Changing a nanobody against an SRPBCC domain-containing protein

The target is an SRPBCC domain-containing protein from Alphaproteobacteria.

Target sequence, possibly one domain of the protein: MKDIEISRTLGYPREMVWHALTDSGQLAAWLMPNDFRPEVGHRFTFTTKPAPGFDGIVRCEVLELSPPERLVISWRGGGLDTRVSFDLAETDEGTRLTLRHSGFAGLSNVIPRIALGFGWKDLLWKKLPGHLGAAGQSAPVAN

Starting nanobody, numbered sequentially rather than by an antibody scheme: QVQLQESGGGLVQAGGSLRLSCAASGNTFSIKMMGWYRQAPGKEREFVAAINKGGRAFYADSVKGRFTISRDNAKNTVYLQMNSLKPEDTAVYYCASKGRRYWGQGTQVTVSS

The two are predicted to dock like this:
Amino acid sequence: MKDIEISRTLGYPREMVWHALTDSGQLAAWLMPNDFRPEVGHRFTFTTKPAPGFDGIVRCEVLELSPPERLVISWRGGGLDTRVSFDLAETDEGTRLTLRHSGFAGLSNVIPRIALGFGWKDLLWKKLPGHLGAAGQSAPVAN
Amino acid sequence: QVQLQESGGGLVQAGGSLRLSCAASGNTFSIKMMGWYRQAPGKEREFVAAINKGGRAFYADSVKGRFTISRDNAKNTVYLQMNSLKPEDTAVYYCASKGRRYWGQGTQVTVSS
């Protein structure tokens, strides 16, 4: 079964895209509610609506972390035992983000893999760019 | 093929202001996103601000509300207006373009207390 691979250029500095992938609050805004921390070995979950055969909890672990260019997480739930990688390269226009979701195996993974293909495309073309656009307009925050 | 030259650094007291300039020369037609980065002694180079070809600005959280990036496409120049400067802003400031392949030599900013 083929991996999901999606690549696109985002008109934002790589550091902004990296923070959108590695900050729990930002991940919650465009992806799913979570307790992510940017630390190799950290176990966390994404929470979404349950479905038959899926309790709505994606169980994850941070497998690789190379700021600001590479994040790899495990992705377990609903019969899946897979990995997702995010790779960021700088471009003249901003950042090229490449997502790979791999490790789909057996007939039970066919339908989830198809659904994730469409879901990741929507997230990377609509949700993430929409989040980045809105985040760039935030008022200054005093620290 | 593109050369970047920073200017405008110097010594300033906390609370003061400086304006950095980054002049581009050579094949400037290919310049799209421009950015400012800084590196303090013993620390990694960090993102400060960027501006795209259309003039949209992006800022690191640590400088939002105090720094303003702008560009003059006719002069092939990018500016960084730095207000309310703090000792923590002390660093060498670098201008960069084209996927960070072109870097200036840097300009020193020192903020004394």

Every structure and outcome here is a computer prediction, and none has been checked by experiment.

What does K53S, in the nanobody's CDR2 loop, do? Computed binding goes up, and this design becomes the incumbent, the best so far and the base for further changes. The lysine has no steady partner, whereas serine hydrogen bonds to target E93 through both side chain and backbone. Binder K32 gives up its salt bridge to that glutamate, so the short hydroxyl side chain seems to offer a better way of holding it.

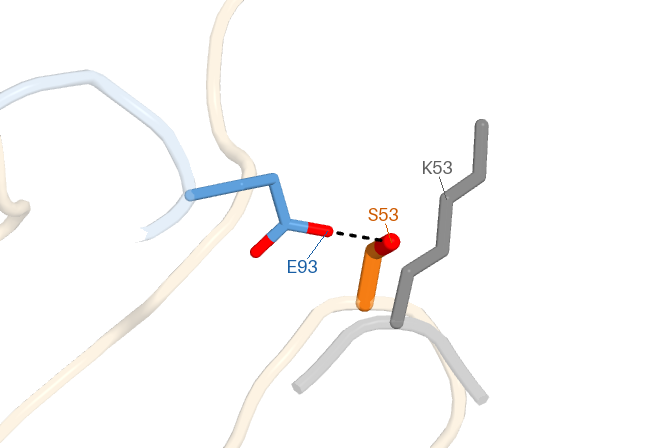
K53S beside target E93, with the old side chain in gray, the new one in orange and the target in blue. These views use one predicted model apiece and draw its polar contacts as dashes; the text follows the consensus of the predictions, so the two can differ.

How does G99L, in CDR3, fare? Predicted affinity is about the same, and the incumbent stays. Glycine only grazes target E90, T91 and D92, while leucine rests against T91. There appears to be room for a side chain here, but little reward for filling it.

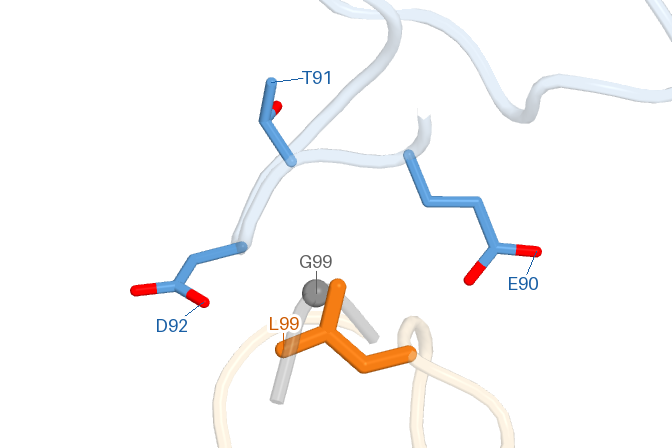
G99L with target E90, T91 and D92.

What about R56I in CDR2 together with G99T? The pair scores far below the incumbent. Binder R56 lies against target Y12 and hydrogen bonds to it, and isoleucine does neither. The threonine meets target T91 and D92. Since position 99 has just tolerated leucine, the missing arginine is the likelier cause, though this step cannot separate the two.

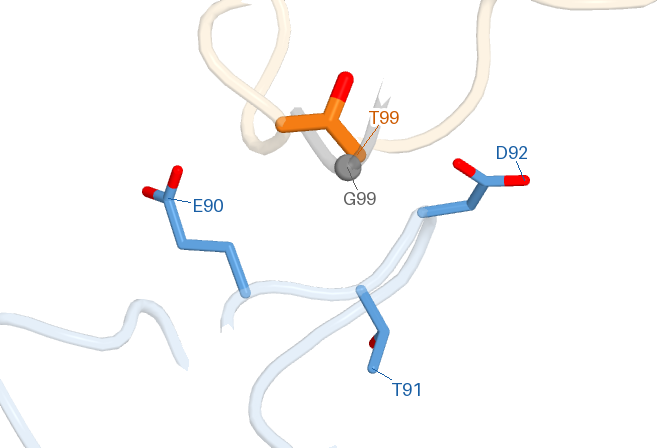
G99T with target E90, T91 and D92.

What happens with M33N in CDR1 and R100Y in CDR3? Computed binding goes down sharply, and the nanobody can no longer be placed reliably on the target. In the incumbent, M33 sits against target P13 and E93 while its backbone hydrogen bonds to D92 and E93. Binder R100 merely brushes D92. A short, polar asparagine is plausibly a poor cover for the proline ring, but either change could contribute.

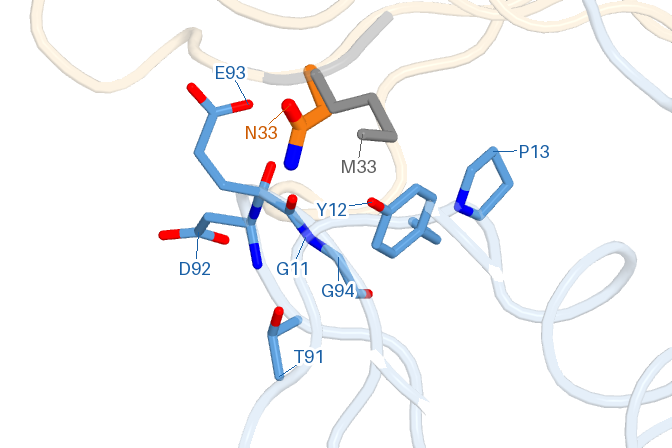
M33N laid onto the earlier design's pose, with target G11 to P13 and T91 to G94.

Where do two CDR2 changes, N52D and A57Y, lead? Predicted affinity is much lower. The tyrosine reaches target A139 and P140, where alanine has no steady contact, but the pose shifts and binder M33 loses its backbone bond to target D92. The aspartate drops asparagine's faint contact with target E93. Repulsion between the two acids is one possible reason, and the tyrosine's bulk is another.

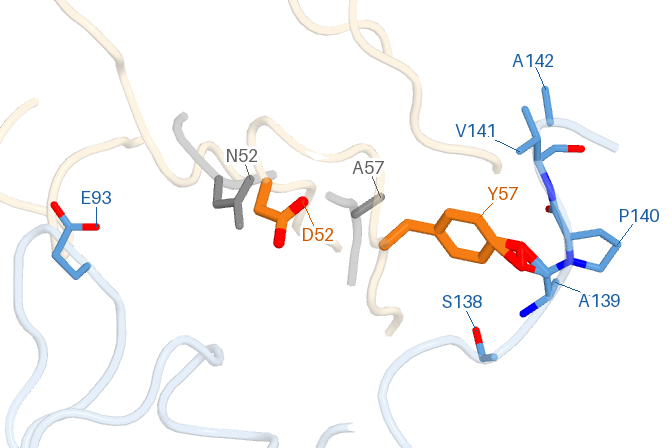
A57Y and N52D with target E93 and the stretch from S138 to A142.

What is the effect of F58Q, also in CDR2? It scores far below the incumbent. Phenylalanine covers a largely hydrophobic patch formed by target Y12, P13 and M16. Glutamine keeps Y12 and M16 but leaves P13, which binder A50 now touches, and binder S53 loses its backbone bond to target E93. A flexible amide probably cannot match a flat, nonpolar ring on this surface.

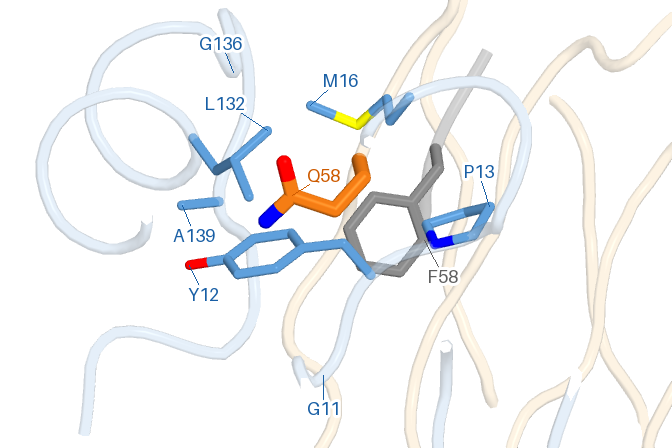
F58Q among target residues including Y12, P13 and M16.

What comes of pairing S53K with R100F? Computed binding goes down a long way. Restoring the lysine removes serine's hydrogen bonds to target E93, and phenylalanine at 100 finds no lasting partner in place of arginine's light touch on target D92. Binder K32 gains salt bridges to D92 and E93, without rescuing the design. Undoing the first step likely explains part of the fall, and R100F may add to it.

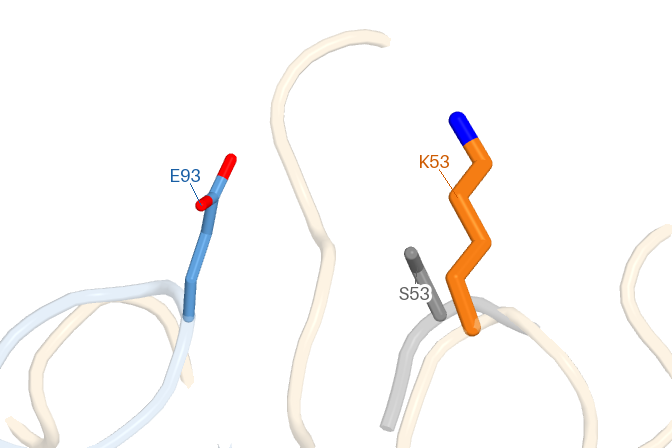
S53K next to target E93.

How do the neighboring CDR2 changes F58L and Y59G work out? Predicted affinity is far lower, and no dependable pose emerges. The incumbent's F58 ring on target Y12, P13 and M16 is gone. Binder Y59 has no steady target contact, but glycine there could loosen the backbone that presents position 58. Without new contacts to inspect, both explanations remain guesses.

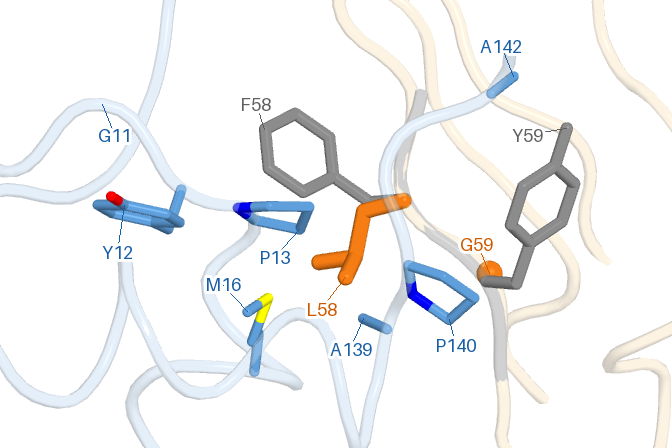
F58L and Y59G laid onto the earlier design's pose, with target residues including Y12, P13, M16 and P140.

What does R56M do by itself? Computed binding goes down steeply. Methionine gives up arginine's packing and hydrogen bond with target Y12 and only skims target Q137. The disturbance reaches binder S53, which loses its bonds to target E93. As a single change, this isolates position 56 and suggests that a long side chain needs a charged or hydrogen-bonding tip to be useful there.

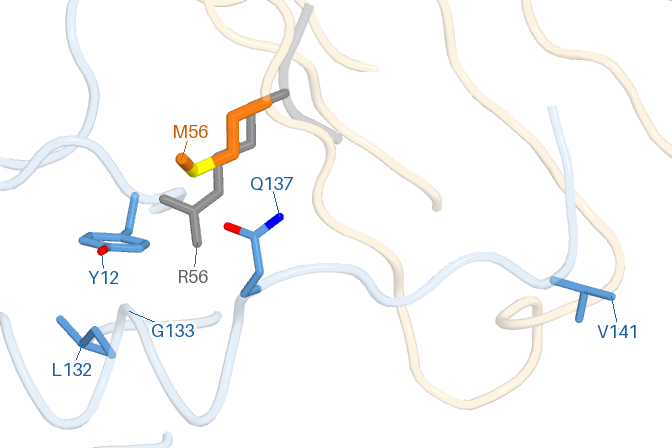
R56M with target Y12, L132, G133, Q137 and V141.

And how does F58N compare? It scores below the incumbent. Asparagine stays against target P13 and M16 but loses Y12, while binder R56 adds a hydrogen bond to the backbone of target G11. Like glutamine, it covers only part of the patch that phenylalanine spans. Keeping the proline contact may be why this loss is milder.

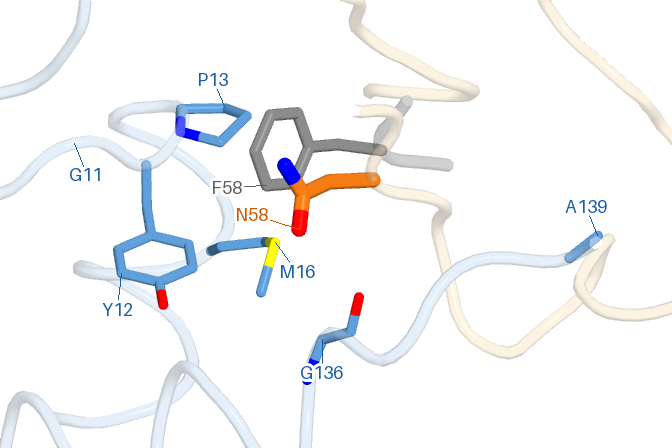
F58N among target residues including G11, Y12, P13 and M16.

What if R56K is combined with G99I? Predicted affinity holds roughly level, so neither change is kept. Lysine barely reaches target Y12, while isoleucine settles against target T91 and D92. Set beside the methionine and isoleucine results at 56, this hints that positive charge matters more than the exact bond to Y12, although G99I could be masking a cost.

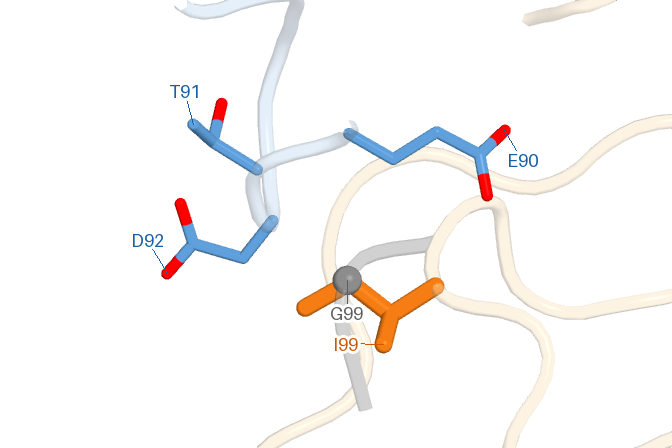
G99I with target E90, T91 and D92.

How does the design respond to M33L? Predicted affinity is much lower. Leucine retains the backbone bond to target D92 and the contact with E93, but no longer lies on P13. Binder K98 also loses its salt bridges to target E15 and E90, and binder S53 its backbone bond to E93. Hydrophobicity alone seems insufficient here, and methionine's unbranched reach may be what spans P13 and E93.

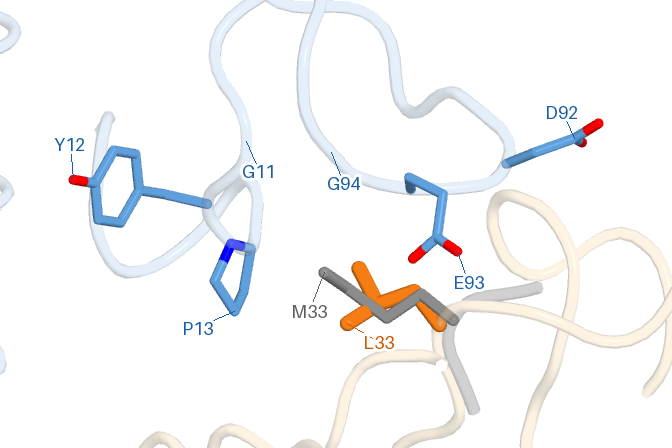
M33L with target G11 to P13 and D92 to G94.

What follows from Y59F plus G99A? Computed binding is essentially unchanged, and the incumbent still carries only K53S. Phenylalanine picks up a contact with target P140 that tyrosine lacks, and alanine just grazes target E90. Both positions seem peripheral enough for such modest changes to matter little.

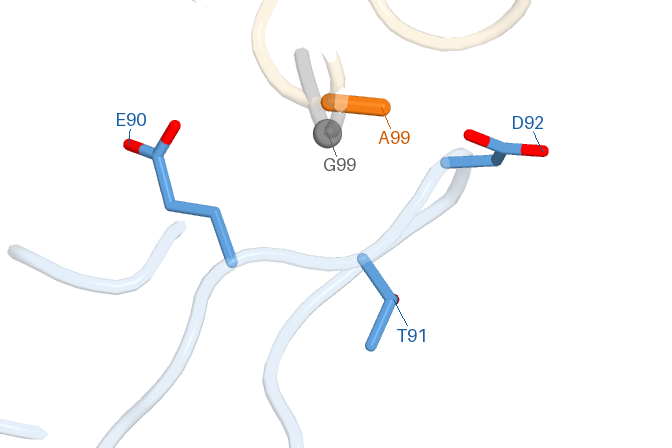
G99A with target E90, T91 and D92.

What about M33R alongside the CDR3 change K98G? The variant scores far below the incumbent and has no trustworthy pose. It replaces the methionine on target P13 and E93 with a bulky, charged residue and removes the lysine that pairs with target E15 and E90. Either could unseat the nanobody, and their shares cannot be told apart.

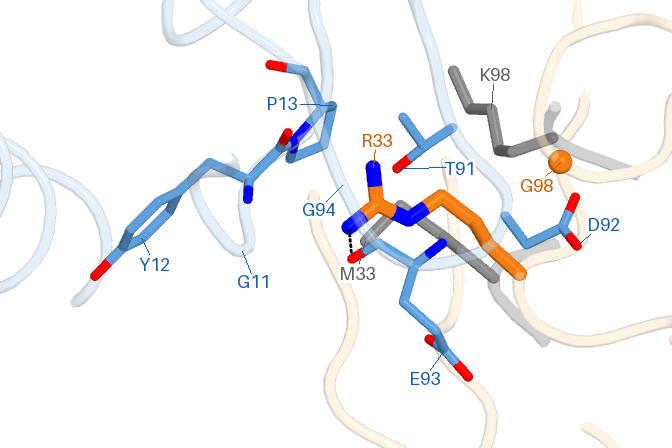
M33R and K98G with target G11 to P13 and T91 to G94.

What do K32R in CDR1 and K98Y do together? Predicted affinity is higher, and both join K53S in a new incumbent. Arginine lies against target D92 and E93 just as lysine does. At 98, tyrosine trades the salt bridges for packing against target P13, E90 and D92, and the backbone of binder G99 gains a hydrogen bond to E90. A broad ring may serve better here than exposed charge pairs, which compete with water, but the credit belongs to both changes jointly.

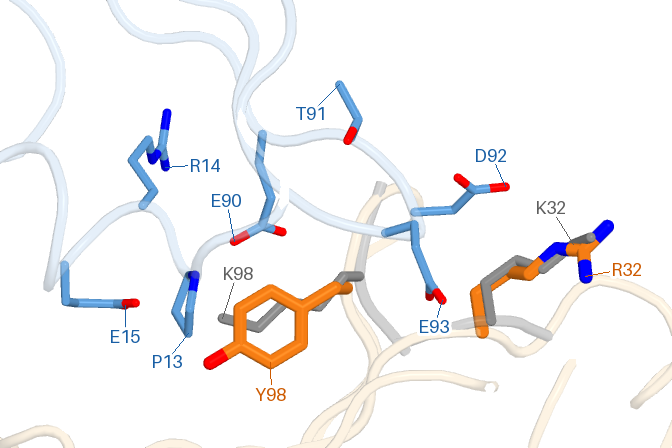
K98Y and K32R with target P13 to E15 and E90 to E93.

From there, what does Y98V do? Computed binding goes down, so the tyrosine stays. Valine keeps target E90 but loses P13 and D92. Binder Y37, in the framework, also parts from target E15, and binder G99 loses its bond to E90. Tyrosine's reach appears to help hold this area together, though the comparison is with valine and does not isolate its advantage over lysine.

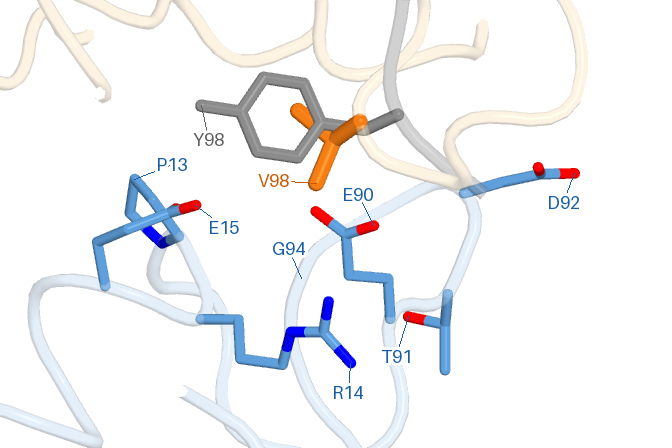
Y98V among target residues including P13, E15, E90 and D92.

How does F58L fare in the company of G99S? Predicted affinity is far lower. The pose shifts, and leucine touches target P13 and E15 but leaves Y12 and M16. Serine hydrogen bonds to target D92 in place of glycine's backbone bonds to E90 and T91, and binder Y37 loses its hydrogen bond to E15. The result fits the other losses of the F58 ring, although serine may share the blame.

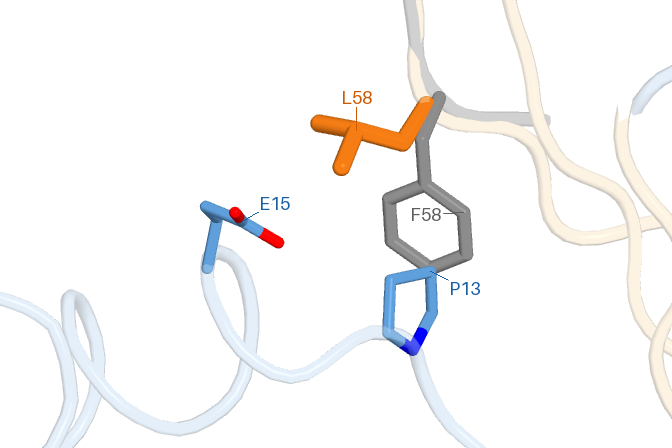
F58L with target P13 and E15, the old binder laid onto the new pose.

What happens with N52Q and Y59H, both in CDR2? Computed binding goes up, and both are kept. Asparagine hardly touches target E93, while glutamine, one carbon longer, rests against it and hydrogen bonds to the backbones of target G11 and E93. Histidine drops tyrosine's faint contact with target P140. Elsewhere, binder Y98 leaves target D92 and binder G99 loses its bond to target E90. The contacts point to glutamine as the source of the gain, but neither change is tested alone.

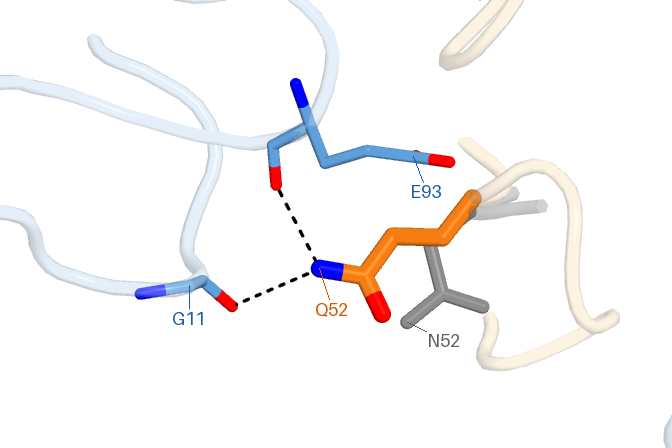
N52Q with target G11 and E93.

This incumbent is the best design overall. It carries K32R, N52Q, K53S, Y59H and K98Y, scores far above the starting nanobody and has a confidently predicted interface.

Its sequence: QVQLQESGGGLVQAGGSLRLSCAASGNTFSIRMMGWYRQAPGKEREFVAAIQSGGRAFHADSVKGRFTISRDNAKNTVYLQMNSLKPEDTAVYYCASYGRRYWGQGTQVTVSS

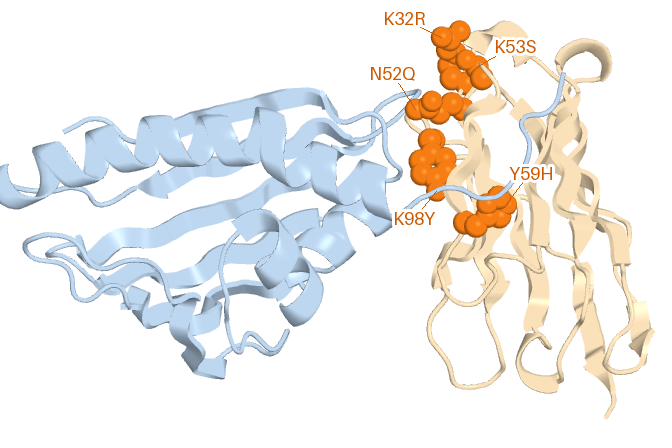
The whole final complex, with the target in pale blue, the binder in pale orange and side chains that differ from the start as orange spheres.

What, then, does this target want from a binder? The predictions favor close nonpolar cover of target Y12, P13 and M16. That means phenylalanine at binder position 58 and methionine at 33, with binder F47 and A50 also on the proline. At binder 56, next to Y12, they favor a positive side chain: arginine, or perhaps lysine.

Along target E90 to E93, they favor well-placed hydrogen bonds and packing. Serine at binder 53 has the clearest support, and glutamine at 52 and arginine at 32 each arrive in a successful pair. Tyrosine suits binder 98, where it ends up spanning target P13 and E90 and joins binder Y37 in hydrogen bonding to target E15. Salt bridges from binder R32 to target E93 and from binder R101 to target E90 complete that side.

The predictions argue against amides or leucine at binder 58, replacing M33 even with leucine, hydrophobic residues at 56 and valine at 98. Less certainly, they disfavor an acid at 52, near target E93. Adding a side chain at binder 99 brings no evident gain, so an extra contact alone is no reason to expect higher affinity.